# Mutating a minibinder against a CARD domain-containing protein

The target is a CARD domain-containing protein: MADKVLKEKRKLFICSADEGAINGLLDELLEKRVLNQEEMEKVKRENATVMDKARALFDSVIWKGARACQVCITYICEEDRHLAEKLGLSAGSASGNSFTTPDSQGAPPSW

The starting minibinder is: GPEEMAREMERLFRRYRHLMTEDDISIYMEFYRHFRELVAAGSPASLRDAAQAHSLVLKLILNVIRKARRARASQ

The two are predicted to dock like this:
Amino acid sequence: MADKVLKEKRKLFICSADEGAINGLLDELLEKRVLNQEEMEKVKRENATVMDKARALFDSVIWKGARACQVCITYICEEDRHLAEKLGLSAGSASGNSFTTPDSQGAPPSW
Amino acid sequence: GPEEMAREMERLFRRYRHLMTEDDISIYMEFYRHFRELVAAGSPASLRDAAQAHSLVLKLILNVIRKARRARASQ
Repeated sequence: MADKVLKEKRKLFICSADEGAINGLLDELLEKRVLNQEEMEKVKRENATVMDKARALFDSVIWKGARACQVCITYICEEDRHLAEKLGLSAGSASGNSFTTPDSQGAPPSW
Repeated sequence: GPEEMAREMERLFRRYRHLMTEDDISIYMEFYRHFRELVAAGSPASLRDAAQAHSLVLKLILNVIRKARRARASQ
């Protein structure tokens, strides 16, 4: 489920997202009507640093539920490949698609 | 190397802990613990990931410092 996947990434998201990623996510969540204009402006206005904006954005998305989380994951995977890679949301795995990854012996960990 | 990274993170935590929220401390503790596990694992991949954890701790500490400086400037 999208909310469970995203929750596991909270600390990493907060530390990995830059201002461009935050603004892009806010714009997408507004376009998809996950957030309204006032909510978006509140995130920007009430949080002085990028990291605090990331906290507010992330926690708001989690609060709104699985659909909101899916919109967020989809945007990251499609529009912010660098952030997607940092969060371990690499191609295919974030969708919960029945992927046929190589077994574990064939994929050396990057970490 | 990894020993220097650990000492640096510990020194920064001691110096700036009084400015950190509970959430900041929780994030620090998670990344420091992860760093130590990765260094102990010792593979080239694990050491690369340890350096990443170190970088994220530094970003966290920098955010704490910047936030404190902005609060002072607003007084």

Every structure and outcome here is a computational prediction, and none has been tested at the bench.

## D24→E/S26→W/K67→M

Problem: In the starting binder, our first incumbent, D24 and K67 form salt bridges with target R55 and D52 respectively, while S26 hydrogen-bonds to target K11. Would the D24→E/S26→W/K67→M design be predicted to bind less well?

Solution: Yes, far less well, and it has no reliable placement on the target. Methionine cannot keep a salt bridge, which may contribute, but any of the mutations could be responsible.

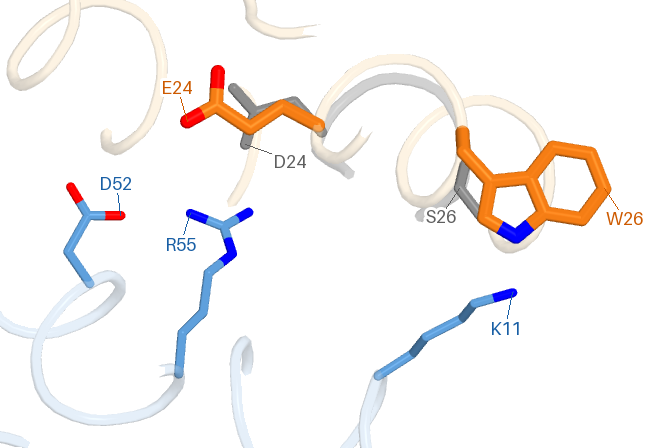
S26→W and D24→E are overlaid on the incumbent's pose near target K11, D52 and R55, with old side chains gray, new ones orange and target residues blue. Throughout, dashed lines are the polar contacts of just the one model drawn; the description keeps to bonds found in a majority of the models.

## D23→W/I27→Y/D49→S

Problem: On binder helix 2, D23 pairs with target R10 and R55, and I27 rests against target K11 and I14. D49, on helix 3, has no steady partner. Is D23→W/I27→Y/D49→S a predicted improvement?

Solution: No, it is a large step backward, with no dependable binding mode. Lost charge pairing and crowding by aromatic rings are both plausible causes.

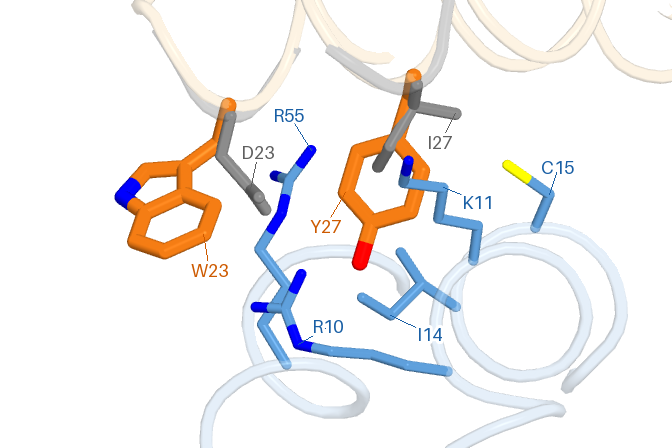
I27→Y and D23→W are overlaid near target R10, K11, I14, C15 and R55.

## K67→R

Problem: K67, on binder helix 3, bridges to target D52 but also lies near the like-charged target R55. Does K67→R hurt predicted binding?

Solution: No, it helps greatly, and this design becomes the incumbent. R67 keeps both the bridge and the positive neighbor. Binder N63 gains a hydrogen bond to target D52, while binder S26 loses its bond to target K11. Arginine's broad charged group may hold the aspartate where N63 can also reach it.

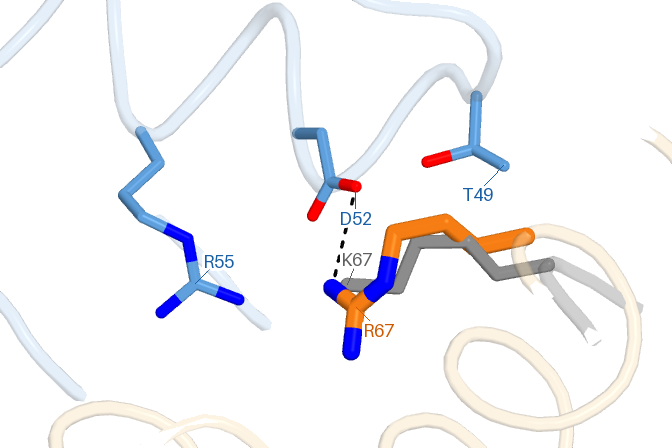
K67→R is shown with target T49, D52 and R55.

## L60→W

Problem: L60, on binder helix 3, only grazes target M51. Is the L60→W design expected to bind worse?

Solution: Yes, far worse, and no convincing complex emerges. A light contact need not mean spare room, and the large indole probably does not fit.

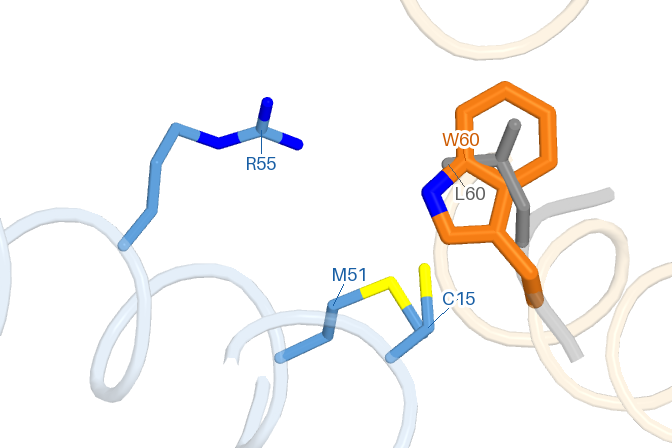
L60→W is overlaid near target C15, M51 and R55.

## D23→K

Problem: Binder D23 forms salt bridges with target R10 and R55. Is it true that D23→K would leave predicted binding unaffected?

Solution: No, computed binding drops sharply, and the binder's position becomes uncertain. Lysine beside these arginines likely turns attraction into repulsion.

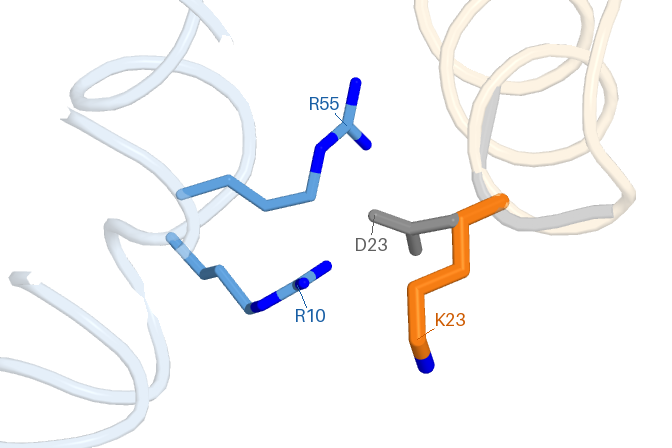
D23→K is overlaid near target R10 and R55.

## D24→T

Problem: Next door, binder D24 also pairs with target R55. Would the D24→T design be expected to bind less well than the incumbent?

Solution: Yes, far less well, with no trustworthy docked arrangement. Threonine can hydrogen-bond but is neutral, so it probably cannot replace the carboxylate facing this arginine.

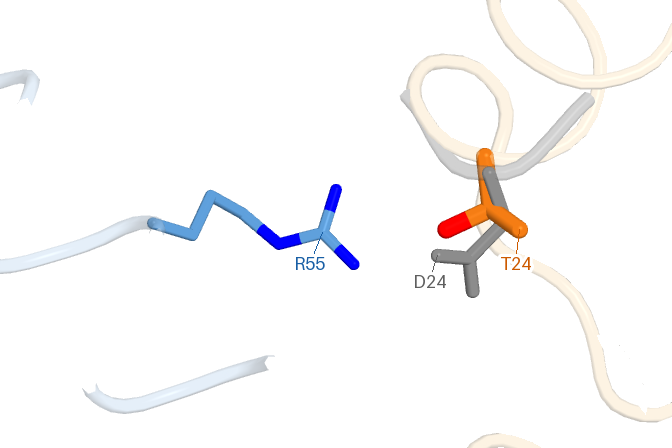
D24→T is overlaid near target R55.

## D23→E/H34→L/Q52→K

Problem: Binder D23 bridges to target R10 and R55. Binder H34 lies against target W111 and hydrogen-bonds to its backbone, while binder Q52 brushes target K86 and W111. Does D23→E/H34→L/Q52→K improve modelled binding?

Solution: No, it is a major setback, and the interface is left undefined. A longer acid, a lost hydrogen bond or an added positive charge could each be to blame.

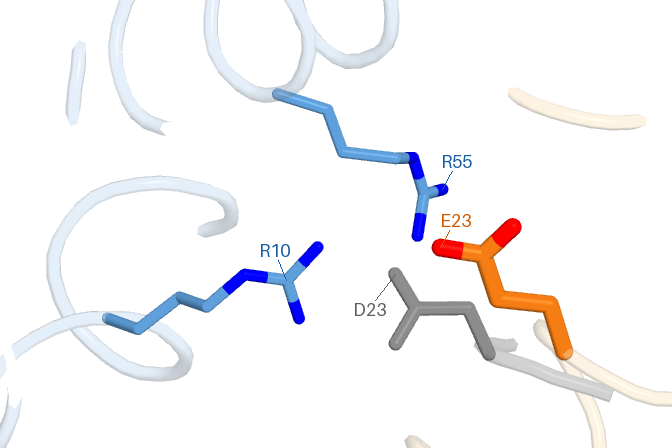
D23→E is overlaid near target R10 and R55.

## Y28→F

Problem: Y28, on binder helix 2, makes no lasting contact with the target. Does Y28→F, which removes its hydroxyl, hurt predicted binding?

Solution: No, it helps, and F28 joins R67 in the incumbent. F28 has no lasting contact either, although binder S26 regains its hydrogen bond to target K11. The effect seems indirect, since contacts at position 28 do not explain it.

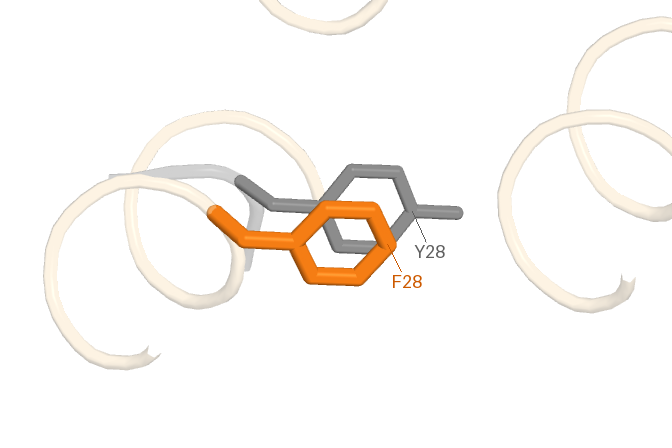
Y28→F is shown with no target residue near enough to draw.

## E37→R

Problem: E37, farther along binder helix 2, also lacks a steady target partner. Is the E37→R design predicted to bind worse?

Solution: No, about equally, so the incumbent stays. R37 just skims target P102, suggesting that this position is too peripheral for its charge to matter much.

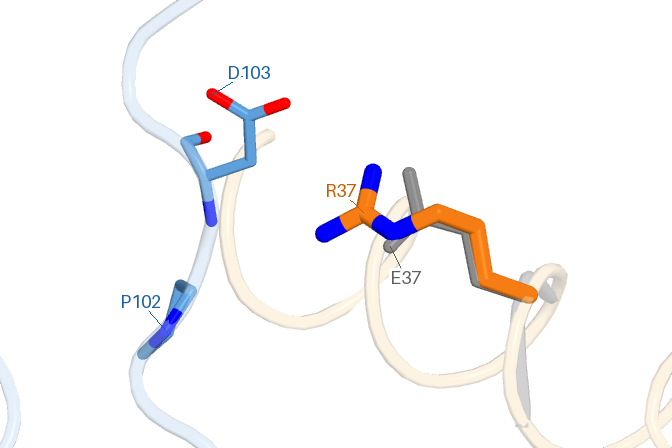
E37→R is shown near target P102 and D103, with the old binder laid onto the new pose.

## I27→Y

Problem: Binder I27 nestles against target K11 and I14. Is it true that I27→Y alone would leave modelled binding unaffected?

Solution: No, predicted binding falls steeply, and no clear pose remains. A spot that suits compact, nonpolar isoleucine is probably too tight for tyrosine. This mutation may also have sufficed to sink the earlier design containing it.

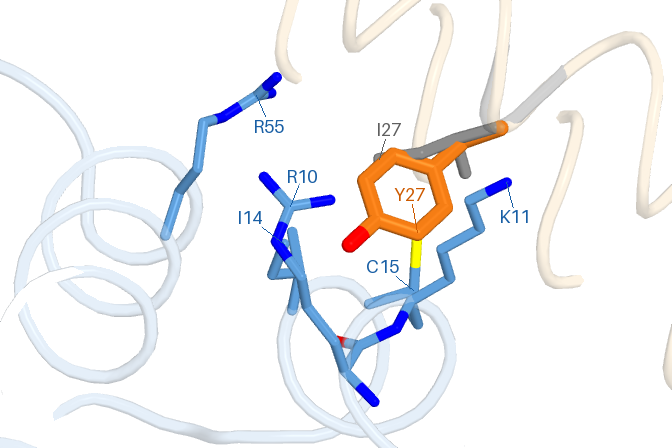
I27→Y is overlaid near target R10, K11, I14, C15 and R55.

## N63→R

Problem: Binder N63 hydrogen-bonds to target T49 and D52 and sits against T49 and M51. Would the N63→R design be predicted to bind less well?

Solution: Yes, far less well, and it cannot be placed with confidence. Despite the nearby acid, arginine is likely too long to reproduce asparagine's close hydrogen bonds.

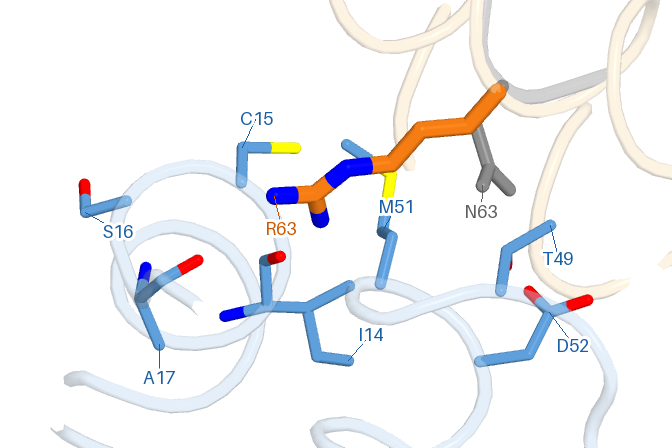
N63→R is overlaid near target residues including T49, M51 and D52.

## D24→F/F31→V/N63→Q

Problem: Binder D24 pairs with target R55, binder F31 leans on target K11, C15 and W111, and binder N63 bonds to target T49 and D52. Is D24→F/F31→V/N63→Q a computed improvement?

Solution: No, it falls far behind, without a credible complex. It removes a charge, shrinks a hydrophobic side chain and lengthens an amide, and we cannot separate their effects.

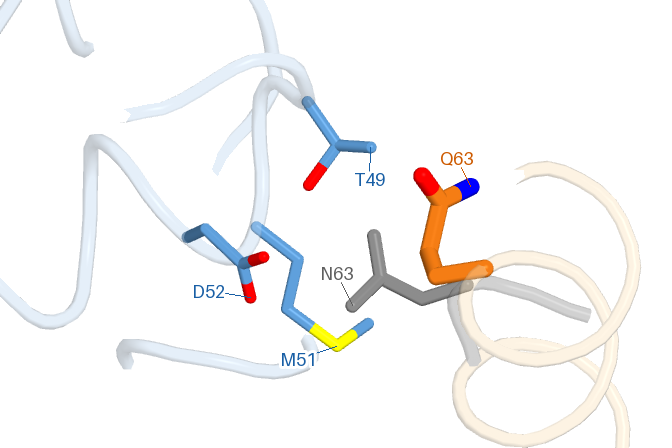
N63→Q is overlaid near target T49, M51 and D52.

## D23→E

Problem: Return to binder D23 and its bridges to target R10 and R55. Does D23→E alone, which keeps the charge and adds a methylene, hurt predicted binding?

Solution: Yes, badly, and the docking becomes unreliable. With lysine and glutamate both disfavored, the site appears to need aspartate's short reach as well as its charge.

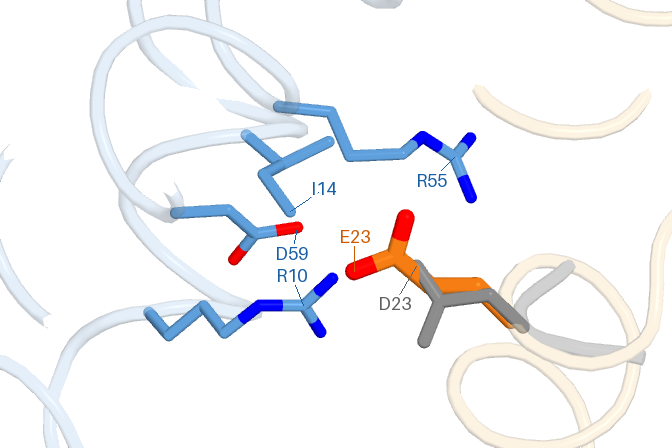
D23→E is overlaid near target R10, I14, R55 and D59.

## F31→Y

Problem: F31, on binder helix 2, presses against target K11, C15 and W111. Is the F31→Y design expected to bind worse?

Solution: Yes, far worse, though it still docks. Y31 keeps target K11, trades C15 and W111 for F99, and hydrogen-bonds to the target's L12 backbone. Binder H34 meets target P102, while binder S26 loses its bond to target K11. The new hydrogen bond may not repay the cost of burying a hydroxyl and shifting the packing.

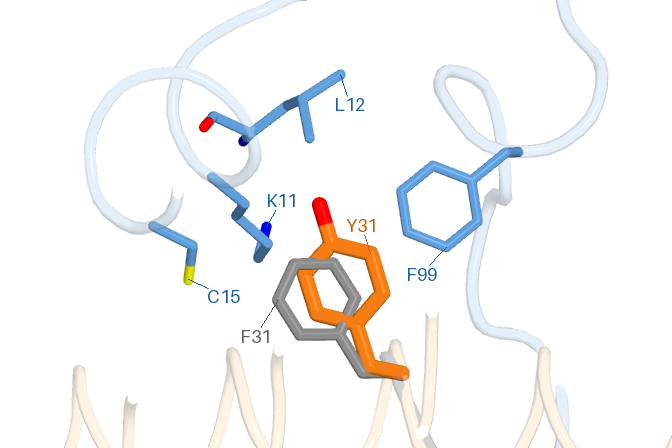
F31→Y is shown near target K11, L12, C15 and F99, with the old binder laid onto the new pose.

## E30→R/L56→K/R70→G

Problem: Binder E30 forms a salt bridge with target K11, and binder L56 touches target C15. Binder R70 rests on target A48 and bonds to its backbone. Would E30→R/L56→K/R70→G leave predicted binding unaffected?

Solution: No, modelled binding drops heavily, with no settled pose. Repulsion from target K11, a charge in a nonpolar contact and a helix loosened by glycine are all possible reasons.

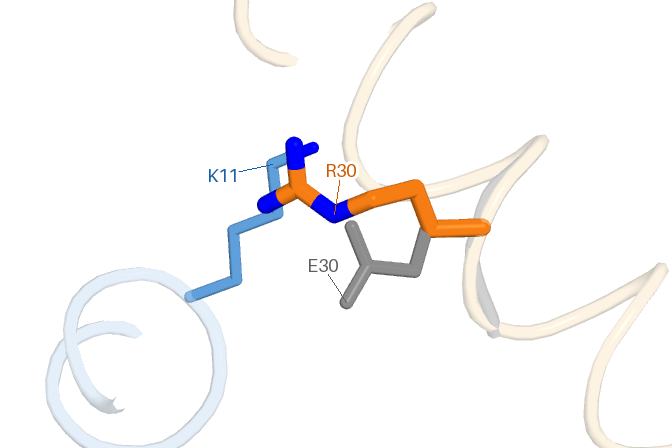
E30→R is overlaid near target K11.

## E30→L/F31→I/K59→I

Problem: Binder E30 pairs with target K11, binder F31 contacts target K11, C15 and W111, and binder K59 lightly meets target C15 and M51. Would E30→L/F31→I/K59→I be predicted to bind less well?

Solution: Yes, far less well, and its placement is doubtful. Aliphatic side chains may be poor substitutes for the salt bridge and the aromatic ring, though no single mutation is isolated.

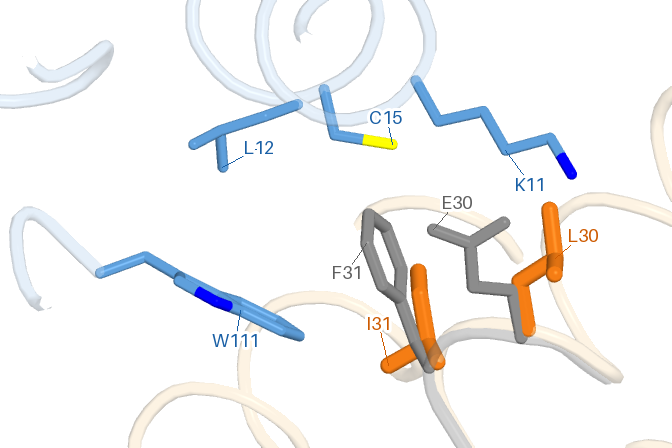
E30→L and F31→I are overlaid near target K11, L12, C15 and W111.

## K59→Q

Problem: K59, on binder helix 3, makes only glancing contact with target C15 and M51. Is K59→Q a predicted improvement?

Solution: No, it is a large step backward, leaving no well-defined complex. Such faint contacts do not explain the loss.

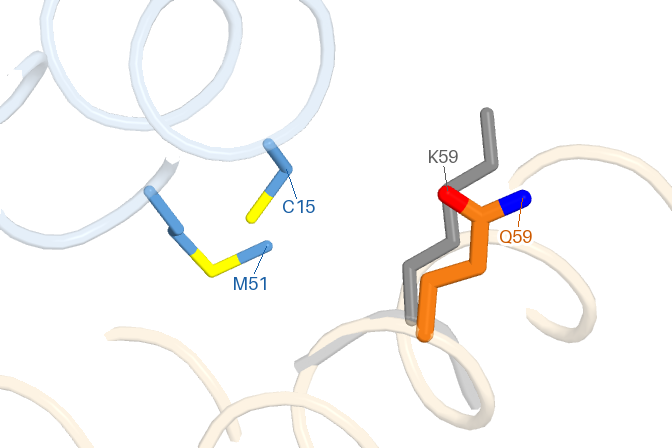
K59→Q is overlaid near target C15 and M51.

## E30→Y/H34→R/R70→L

Problem: Binder E30 bridges to target K11. Binder H34 touches and hydrogen-bonds to target W111, as binder R70 does to target A48. Does E30→Y/H34→R/R70→L hurt predicted binding?

Solution: No, it helps, and this design becomes the incumbent. Y30 lies against target K11, F99 and T101 and hydrogen-bonds to the backbone of F99 and T100. R34 bonds to the target's S98 backbone and rests on F99, while L70 still touches target A48 without the hydrogen bond.

Binder L38 and D49 now reach target F99 and S98 respectively, and binder F31 adds target L12, although binder S26 loses its bond to target K11. Engaging the target's S98–T101 loop plausibly outweighs the losses, but the credit belongs to the mutations as a set.

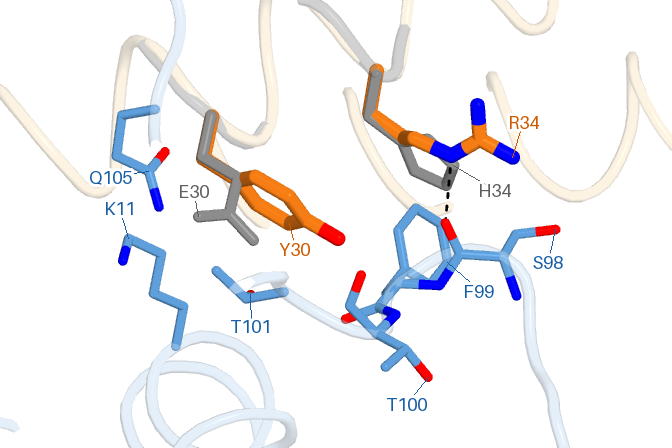
E30→Y and H34→R are shown near target K11, S98, F99, T100 and T101, with the old binder laid onto the new pose.

## E30→Y/H34→R/R70→L with Y28→F/K67→R

The best design overall carries Y28→F/E30→Y/H34→R/K67→R/R70→L. It is predicted to bind far better than the start, with a confidently modelled interface.

Its sequence is: GPEEMAREMERLFRRYRHLMTEDDISIFMYFYRRFRELVAAGSPASLRDAAQAHSLVLKLILNVIRRARLARASQ

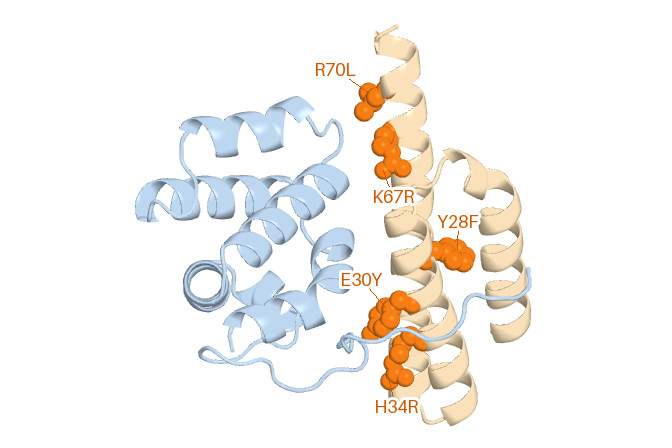
The final complex shows the target in pale blue, the binder in pale orange and the mutated side chains as orange spheres.

What, then, does this target want? The predictions favor aspartates at binder positions 23 and 24, facing the target's R10/R55 patch. Beside them they favor nonpolar I27 and F31 against the target helix bearing K11, L12 and I14, with binder L56 covering target C15. On binder helix 3, the short amide of N63 and the charge of R67 suit target D52.

The predictions also favor Y30, R34 and L70 as a group, with the tyrosine and arginine gripping the loop around target F99. Phenylalanine is preferred to tyrosine at binder position 28, which in the final complex lies against target W111.

They argue against lengthening or reversing the acid at binder position 23, neutralizing 24, putting bulky side chains at 27, 60 or 63, and adding a hydroxyl at 31. They also favor keeping binder K59, however slight its contacts look.